# Side-chain swaps in a nanobody against YoeB

The target, the putative mRNA interferase YoeB from Bacteroidota: MEIEFSDQALKDLKYWKKTRNLKTQRRISDLLIAITASPFEGVGNPEKLKHQLTGYWSRKITKEHRIVYLPMIEKNTIIVISLRFHYS

The starting binder, a 123-residue nanobody: QVQLQESGGGLVQPGGSLRLSCAASGDNFEDMIVGWYRQAPGHQRELVAVKLTELITIYTESVKGRFTISRDNARKMVYLQMNSLKPEDTAVYYCNARDLGGKDPGGGFDNYWGQGTQVTVSS

The two are predicted to dock like this:
Amino acid sequence: MEIEFSDQALKDLKYWKKTRNLKTQRRISDLLIAITASPFEGVGNPEKLKHQLTGYWSRKITKEHRIVYLPMIEKNTIIVISLRFHYS
Amino acid sequence: QVQLQESGGGLVQPGGSLRLSCAASGDNFEDMIVGWYRQAPGHQRELVAVKLTELITIYTESVKGRFTISRDNARKMVYLQMNSLKPEDTAVYYCNARDLGGKDPGGGFDNYWGQGTQVTVSS
């Protein structure tokens, strides 16, 4: 699977890099690896989103933060949308 | 503007090792996202390893535990250590750097690629 990052996801990555929060960055790395290996199952409580975000999925980073991503299986690509904050 | 030059490719037997190097020139290297991609004949280019931050690294499943990406910001270098090489690792390997325009309004999402280096794993 290829992985791509939205503008917001890249801003969020810059944020995590600046914080130097080792534990959270390690968690994000594990989740991204899991997403590319198996987009619909695995660690981080994969959740299919609804309504305006139909087709999107999330994984739990922490209580406050989620990874939101869009699996595009037909294009062999996963688009990471954001890596900060909780949607809803 | 960034220019990338790969080196270190070659022919190796299965189970062997290679270390790819990528020399970067230009500004803001330490703030860029760096990675290695590969393309075999008749296949789409695929992610091998991407170092998103100092601590966040992604590997494709097929190379996990065998390949290690690293970078040296002082020398503006990106490396890929490839161990336990297999015939299916045969491809042209491309260095990639992504500069997102930093804090500048209207900055583009510049993607920079090297010309590639051939890795061939064959008995």

The site spans strand and helix. On the target's N-terminal strand, Glu2, Ile3, Glu4 and Phe5 meet the nanobody's framework, CDR2 and CDR3. The helical stretches from Asp7 to Ile33 mostly face CDR2 and CDR3. Numbering is sequential along each chain and follows no antibody scheme.

All structures and binding effects here are computed, not measured in a laboratory. Each candidate is made from, and compared with, the best design so far, called the parent sequence.

## L100M

Binder Leu100, in CDR3, rests against target Leu10. The predicted consequence of L100M for complex formation is a gain, and the swap is kept. Methionine contacts target Leu13 and Lys14 instead, so its longer, flexible chain may fit further along the helix.

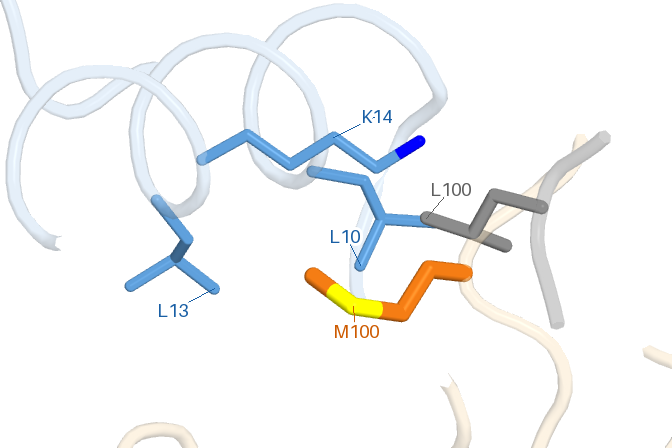
L100M beside target Leu10, Leu13 and Lys14, with the old side chain gray, the new one orange and target residues blue. In every panel, a dashed line is a polar contact in that particular model; the text counts only contacts that most of the models share.

## I58V

In CDR2, binder Ile58 lies against target Leu32 and Ile33. If I58V were made, binding would probably improve, so it joins the parent sequence. Valine keeps the same partners with one carbon fewer. The contacts do not explain the gain, though a smaller group may sit more comfortably.

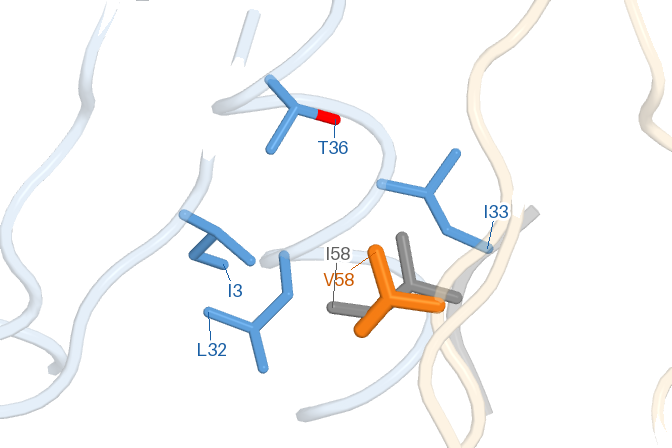
I58V with target Ile3, Leu32, Ile33 and Thr36.

## T53I

Binder Thr53, in CDR2, leans on target Lys17 and hydrogen-bonds to Gln25. Modelled engagement of the target by the T53I variant wanes sharply, and the swap is dropped. Isoleucine touches target Trp16, Lys17 and Gln25, and binder Leu55 gains a backbone hydrogen bond to Gln25. Threonine's own bond is gone, however, and the added contact apparently cannot replace it.

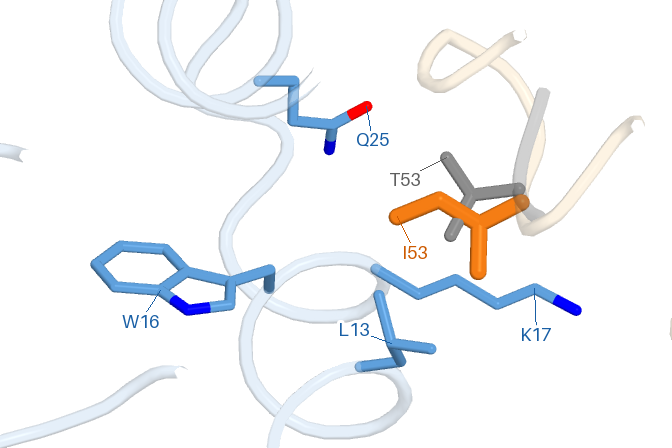
T53I with target Leu13, Trp16, Lys17 and Gln25.

## R98Y

Binder Arg98, in CDR3, forms a salt bridge with target Glu4. What R98Y does is reduce predicted binding, so arginine stays. Tyrosine lies against Glu4 and hydrogen-bonds to the target's Phe5 backbone. Binder Tyr37 gains a bond to the target's Ile3 backbone, while binder Met100 leaves target Leu13. Losing the charge pair is the likeliest cost.

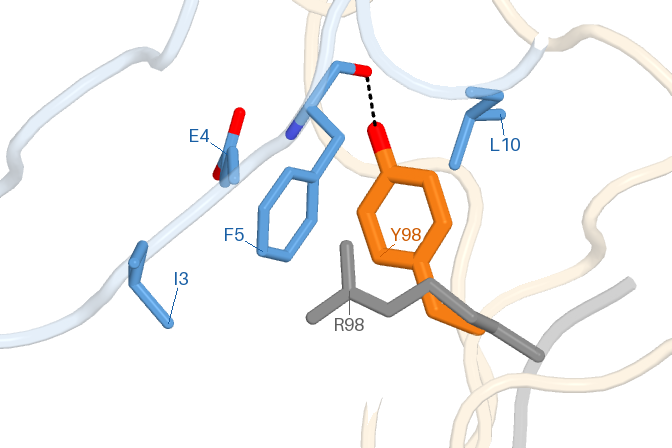
R98Y with target Ile3, Glu4, Phe5 and Leu10.

## L52F

Binder Leu52, in CDR2, nestles against target Phe5 and Leu13. The computed consequence of L52F is a large loss, and it is discarded. No reliable bound arrangement emerges, so there are no new contacts to interpret. A rigid ring may be too bulky for this space.

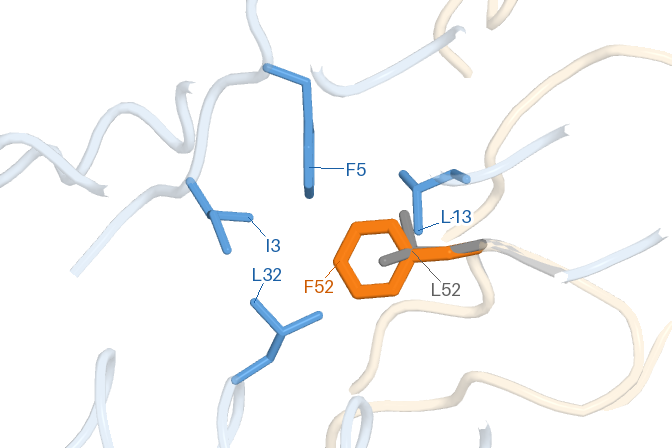
L52F with target Ile3, Phe5, Leu13 and Leu32.

## I33N

Binder Ile33, in CDR1, only grazes target Leu10. With I33N, binding would probably be severely compromised, and the parent sequence stands. The complex can no longer be modelled with confidence. So light a contact hardly explains this, but isoleucine may support neighbouring binder loops in a way that polar asparagine cannot.

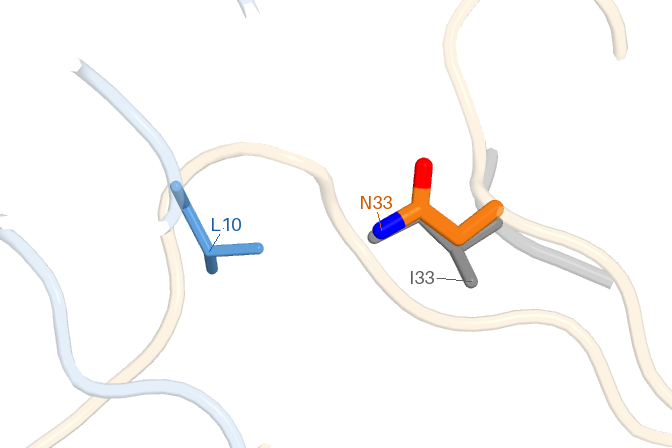
I33N with target Leu10.

## I56F, V58L and Y59F

These swaps all fall in CDR2. Binder Ile56 contacts target Gln25, Ile28 and Ser29, binder Val58 covers target Leu32 and Ile33, and binder Tyr59 brushes target Ile33. Predicted engagement by this candidate falls steeply, and none of the swaps is kept.

The binder shifts on the target. Phe56 trades target Ser29 for Leu13, Leu58 trades target Ile33 for Ser29, and Phe59 stays peripheral. New salt bridges link binder Lys64 to target Asp30 and binder Arg98 to target Glu2. Binder Arg45 loses its bridge to Glu2, and binder Thr53 its bond to Gln25. Added bulk may displace the loop, but no single swap can be blamed.

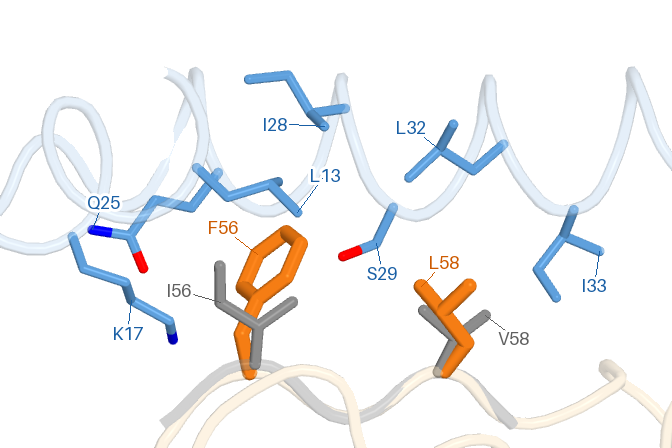
I56F and V58L, with the old binder laid onto the new pose, near target Leu13, Lys17, Gln25, Ile28, Ser29, Leu32 and Ile33.

## I56M

Here binder Ile56, against target Gln25, Ile28 and Ser29, changes alone. I56M boosts predicted binding and is carried forward. Methionine reaches target Leu13 while keeping Gln25 and Ile28, and binder Tyr37 gains a hydrogen bond to the target's Ile3 backbone. A flexible chain may reach between the helices more easily than a ring, though the benefit could depend on its neighbours.

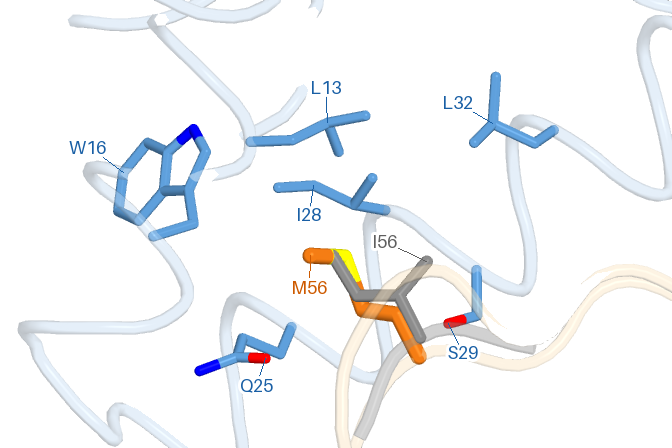
I56M with target Leu13, Trp16, Gln25, Ile28, Ser29 and Leu32.

## K103R

Binder Lys103, in CDR3, has no lasting contact with the target. For K103R, the predicted result is essentially no difference, and lysine stays. Arginine finds no partner either, as might be expected when the charge is conserved away from the interface.

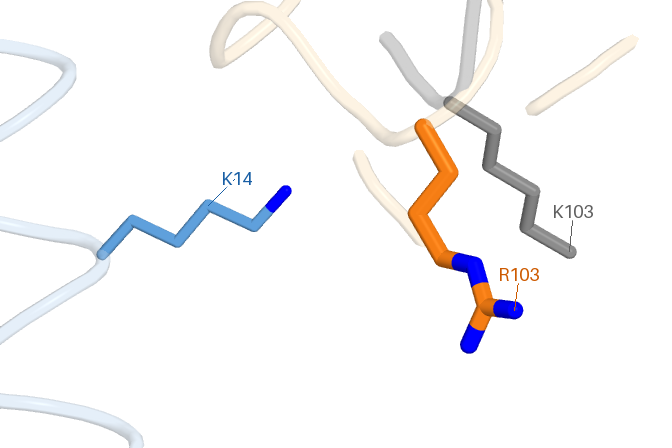
K103R with target Lys14.

## E30F

Binder Glu30, in CDR1, begins with a backbone hydrogen bond to target Lys17, but in the current parent sequence it only skims that residue. If E30F were made, binding would probably be about the same, so it is not adopted. Phenylalanine is equally marginal, suggesting that this side chain contributes little.

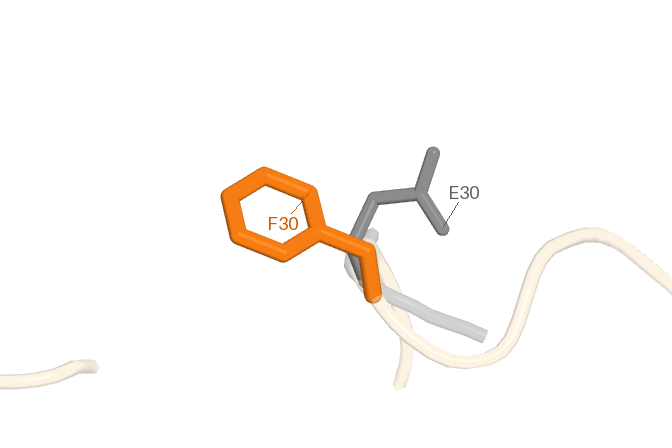
E30F, with no target residue close enough to be drawn.

## L52M

This candidate replaces binder Leu52, still against target Phe5 and Leu13, with an unbranched chain. Modelled engagement by L52M weakens, and leucine remains. Methionine keeps both partners and adds target Leu32. Since phenylalanine also fares badly, leucine's compact, branched shape probably matters more than reach.

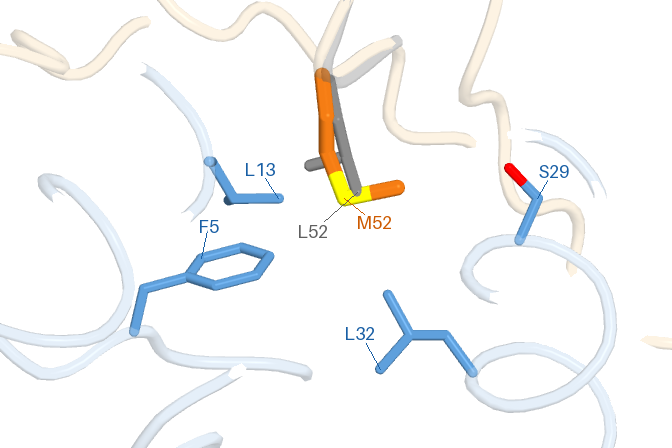
L52M with target Phe5, Leu13, Ser29 and Leu32.

## L52F alongside Met56

Binder Leu52, on target Phe5 and Leu13, is again exchanged for phenylalanine, now in a parent sequence carrying Met56. The swap greatly reduces predicted binding and is rejected. Once more no dependable complex emerges, so the nearby methionine does not appear to make room for a ring.

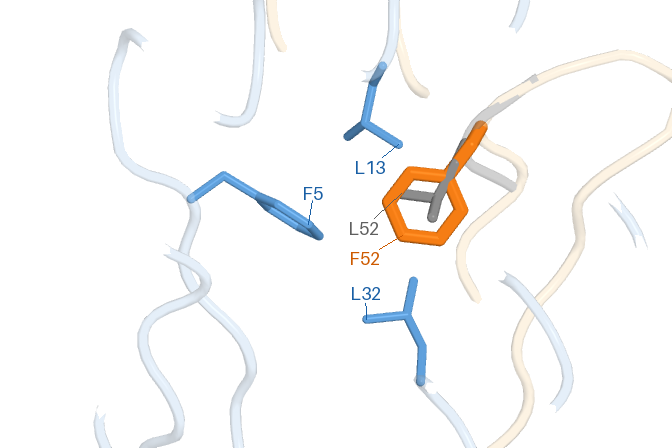
L52F with target Phe5, Leu13 and Leu32.

## L55V, T57I and F109A

In CDR2, binder Leu55 contacts target Leu22 and Gln25, and the backbone of binder Thr57 hydrogen-bonds to target Ser29. In CDR3, binder Phe109 lies on target Asp7 and Leu10. The computed consequence of these swaps is a gain, and all three are kept.

Val55 retains its partners and adds target Arg26, while binder Met56 picks up target Ser29. Ile57 and Ala109 touch the target only lightly, and the backbone bond at 57 is lost. Smaller side chains at 55 and 109 may let the loops settle better, but the contributions cannot be separated.

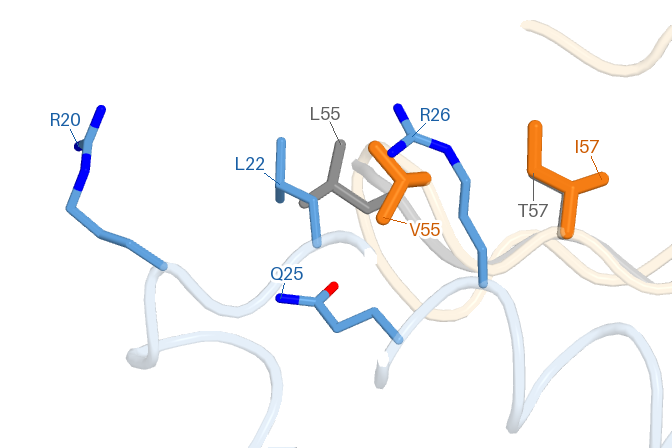
L55V and T57I with target Arg20, Leu22, Gln25 and Arg26.

## D31G, R98S and A109T

Binder Asp31, in CDR1, has no stable target contact, Arg98 pairs with target Glu4, and Ala109 grazes target Asp7 and Leu10. With these swaps, binding would probably be badly compromised, and the parent sequence is retained. None of the new residues holds a contact. The missing salt bridge is a plausible cause, consistent with R98Y, although the other swaps may contribute.

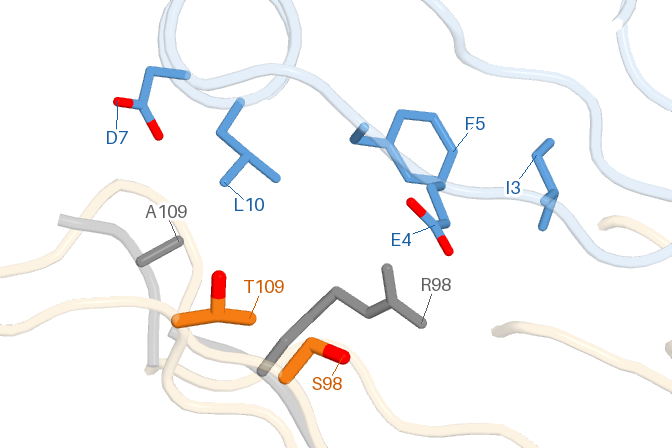
R98S and A109T with target Ile3, Glu4, Phe5, Asp7 and Leu10.

## T53Q and I57Y

Binder Thr53 touches target Lys17 and bonds to Gln25, while binder Ile57 brushes target Ser29 and Ile33. Predicted engagement by this candidate drops sharply, and both swaps are set aside. Gln53 hydrogen-bonds to the target backbone at Leu13 and Lys17, Tyr57 restores the backbone bond to Ser29, and binder Arg45 leaves target Glu2. As with T53I, position 53 loses its bond to Gln25. Polarity alone may not suffice there, though tyrosine could share the blame.

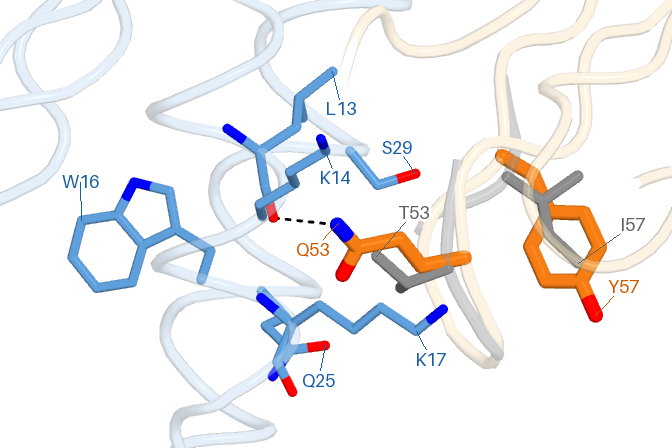
T53Q and I57Y with target Leu13, Lys14, Trp16, Lys17, Gln25 and Ser29.

## G101E

Binder Gly101, in CDR3, makes glancing contact with target Lys14. G101E leaves predicted binding much as it was and is not taken up. Glutamate does lie against Lys14 and form a salt bridge. An exposed charge pair may earn little once the cost of shedding water is paid.

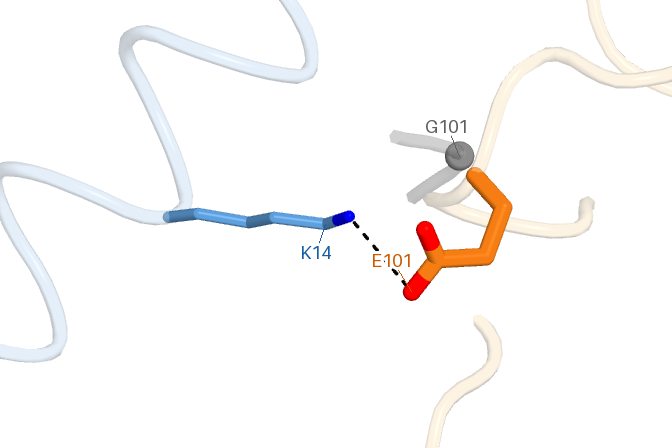
G101E with target Lys14.

## E30D, I33R and Y59N

All three binder positions touch the target lightly: Glu30 at Lys17, Ile33 at Leu10 and Leu13, and Tyr59 at the target's own Ile33. The modelled consequence of the swaps is a large loss, and they are discarded.

Asp30 loses contact, Arg33 grazes target Phe5 and Leu10, and Asn59 remains peripheral. Binder Ile57 gains a backbone bond to target Ser29, but framework Arg45 and Leu47 lose their hold on target Met1, Glu2 and Ile3. Given I33N, a charge at binder position 33 is a reasonable suspect, though it is not tested alone.

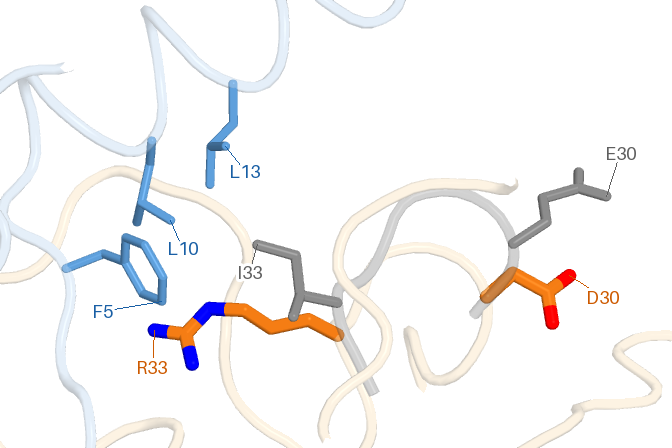
I33R and E30D with target Phe5, Leu10 and Leu13.

## M56I

Binder Met56 now spans target Leu13, Gln25, Ile28 and Ser29. If isoleucine were restored, binding would probably change little, so methionine stays. Ile56 gives up target Leu13 and binder Val55 leaves target Leu22, while binder Ile57 regains the backbone bond to Ser29. These changes may offset each other, and methionine's earlier advantage seems to depend on the surrounding sequence.

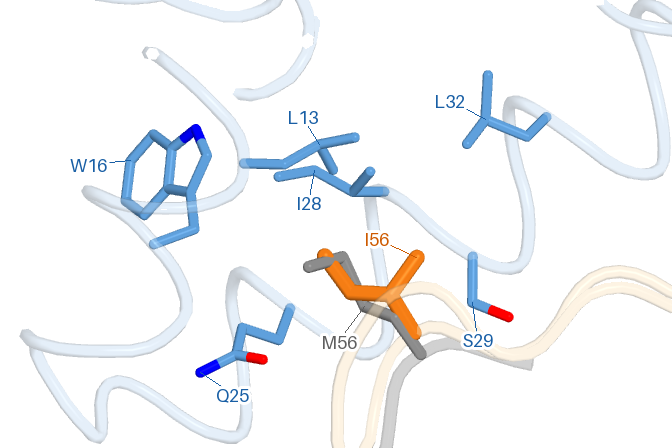
M56I with target Leu13, Trp16, Gln25, Ile28, Ser29 and Leu32.

## R98K and G108L

In CDR3, binder Arg98 pairs with target Glu4, while Gly108 has no persistent partner. Together, R98K and G108L boost predicted binding, and both are kept.

Lys98 preserves the salt bridge, hydrogen-bonds to the target's Ile3 backbone and rests on Phe5. Leu108 meets target Ser6 and Ile79. Backbone-to-backbone hydrogen bonds also appear, from binder Gly107 to target Asp7 and from binder Ala109 to target Phe5. CDR3 seems to line up along the target strand, though neither swap can be credited alone.

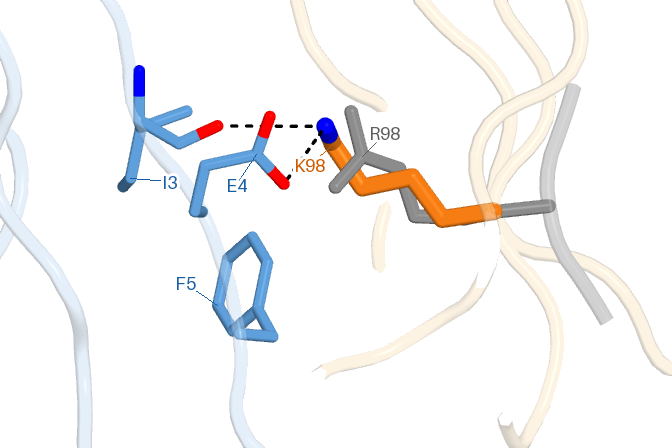
R98K with target Ile3, Glu4 and Phe5.

## The resulting design

The best design overall carries L55V, I56M, T57I, I58V, R98K, L100M, G108L and F109A. It is predicted to bind far better than the start, with a confidently modelled interface.

Its sequence: QVQLQESGGGLVQPGGSLRLSCAASGDNFEDMIVGWYRQAPGHQRELVAVKLTEVMIVYTESVKGRFTISRDNARKMVYLQMNSLKPEDTAVYYCNAKDMGGKDPGGLADNYWGQGTQVTVSS

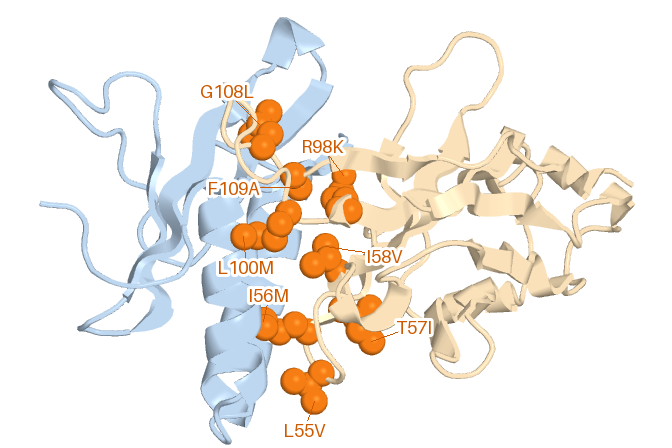
The whole final complex, with the target pale blue, the binder pale orange and side chains that differ from the start as orange spheres.

## What the predictions favor

On the helices, the predictions favor closely fitting aliphatic side chains in CDR2: leucine at binder position 52 against target Phe5 and Leu13, methionine or isoleucine at 56 against Ile28, and valine at 58 against Leu32 and Ile33. Binder Thr53 supplies a short hydrogen-bonding group for target Gln25. Binder Ile33 and Met100 provide hydrophobic cover near target Leu10, with Met100 now also touching Asp7 and Lys11.

Along the strand, they favor a positive charge at binder position 98 opposite target Glu4. The best model also has CDR3 backbone bonds to target Phe5 and Asp7, binder Leu108 against target Ile79, and framework Tyr37, Arg45 and Leu47 holding target Met1 to Ile3.

They argue against a ring or methionine at binder position 52, replacing Thr53, polar residues at 33, a neutral residue at 98, and enlarging 56 and 58 together. The swaps tried singly at 30, 101 and 103 make little predicted difference, even when a salt bridge is added.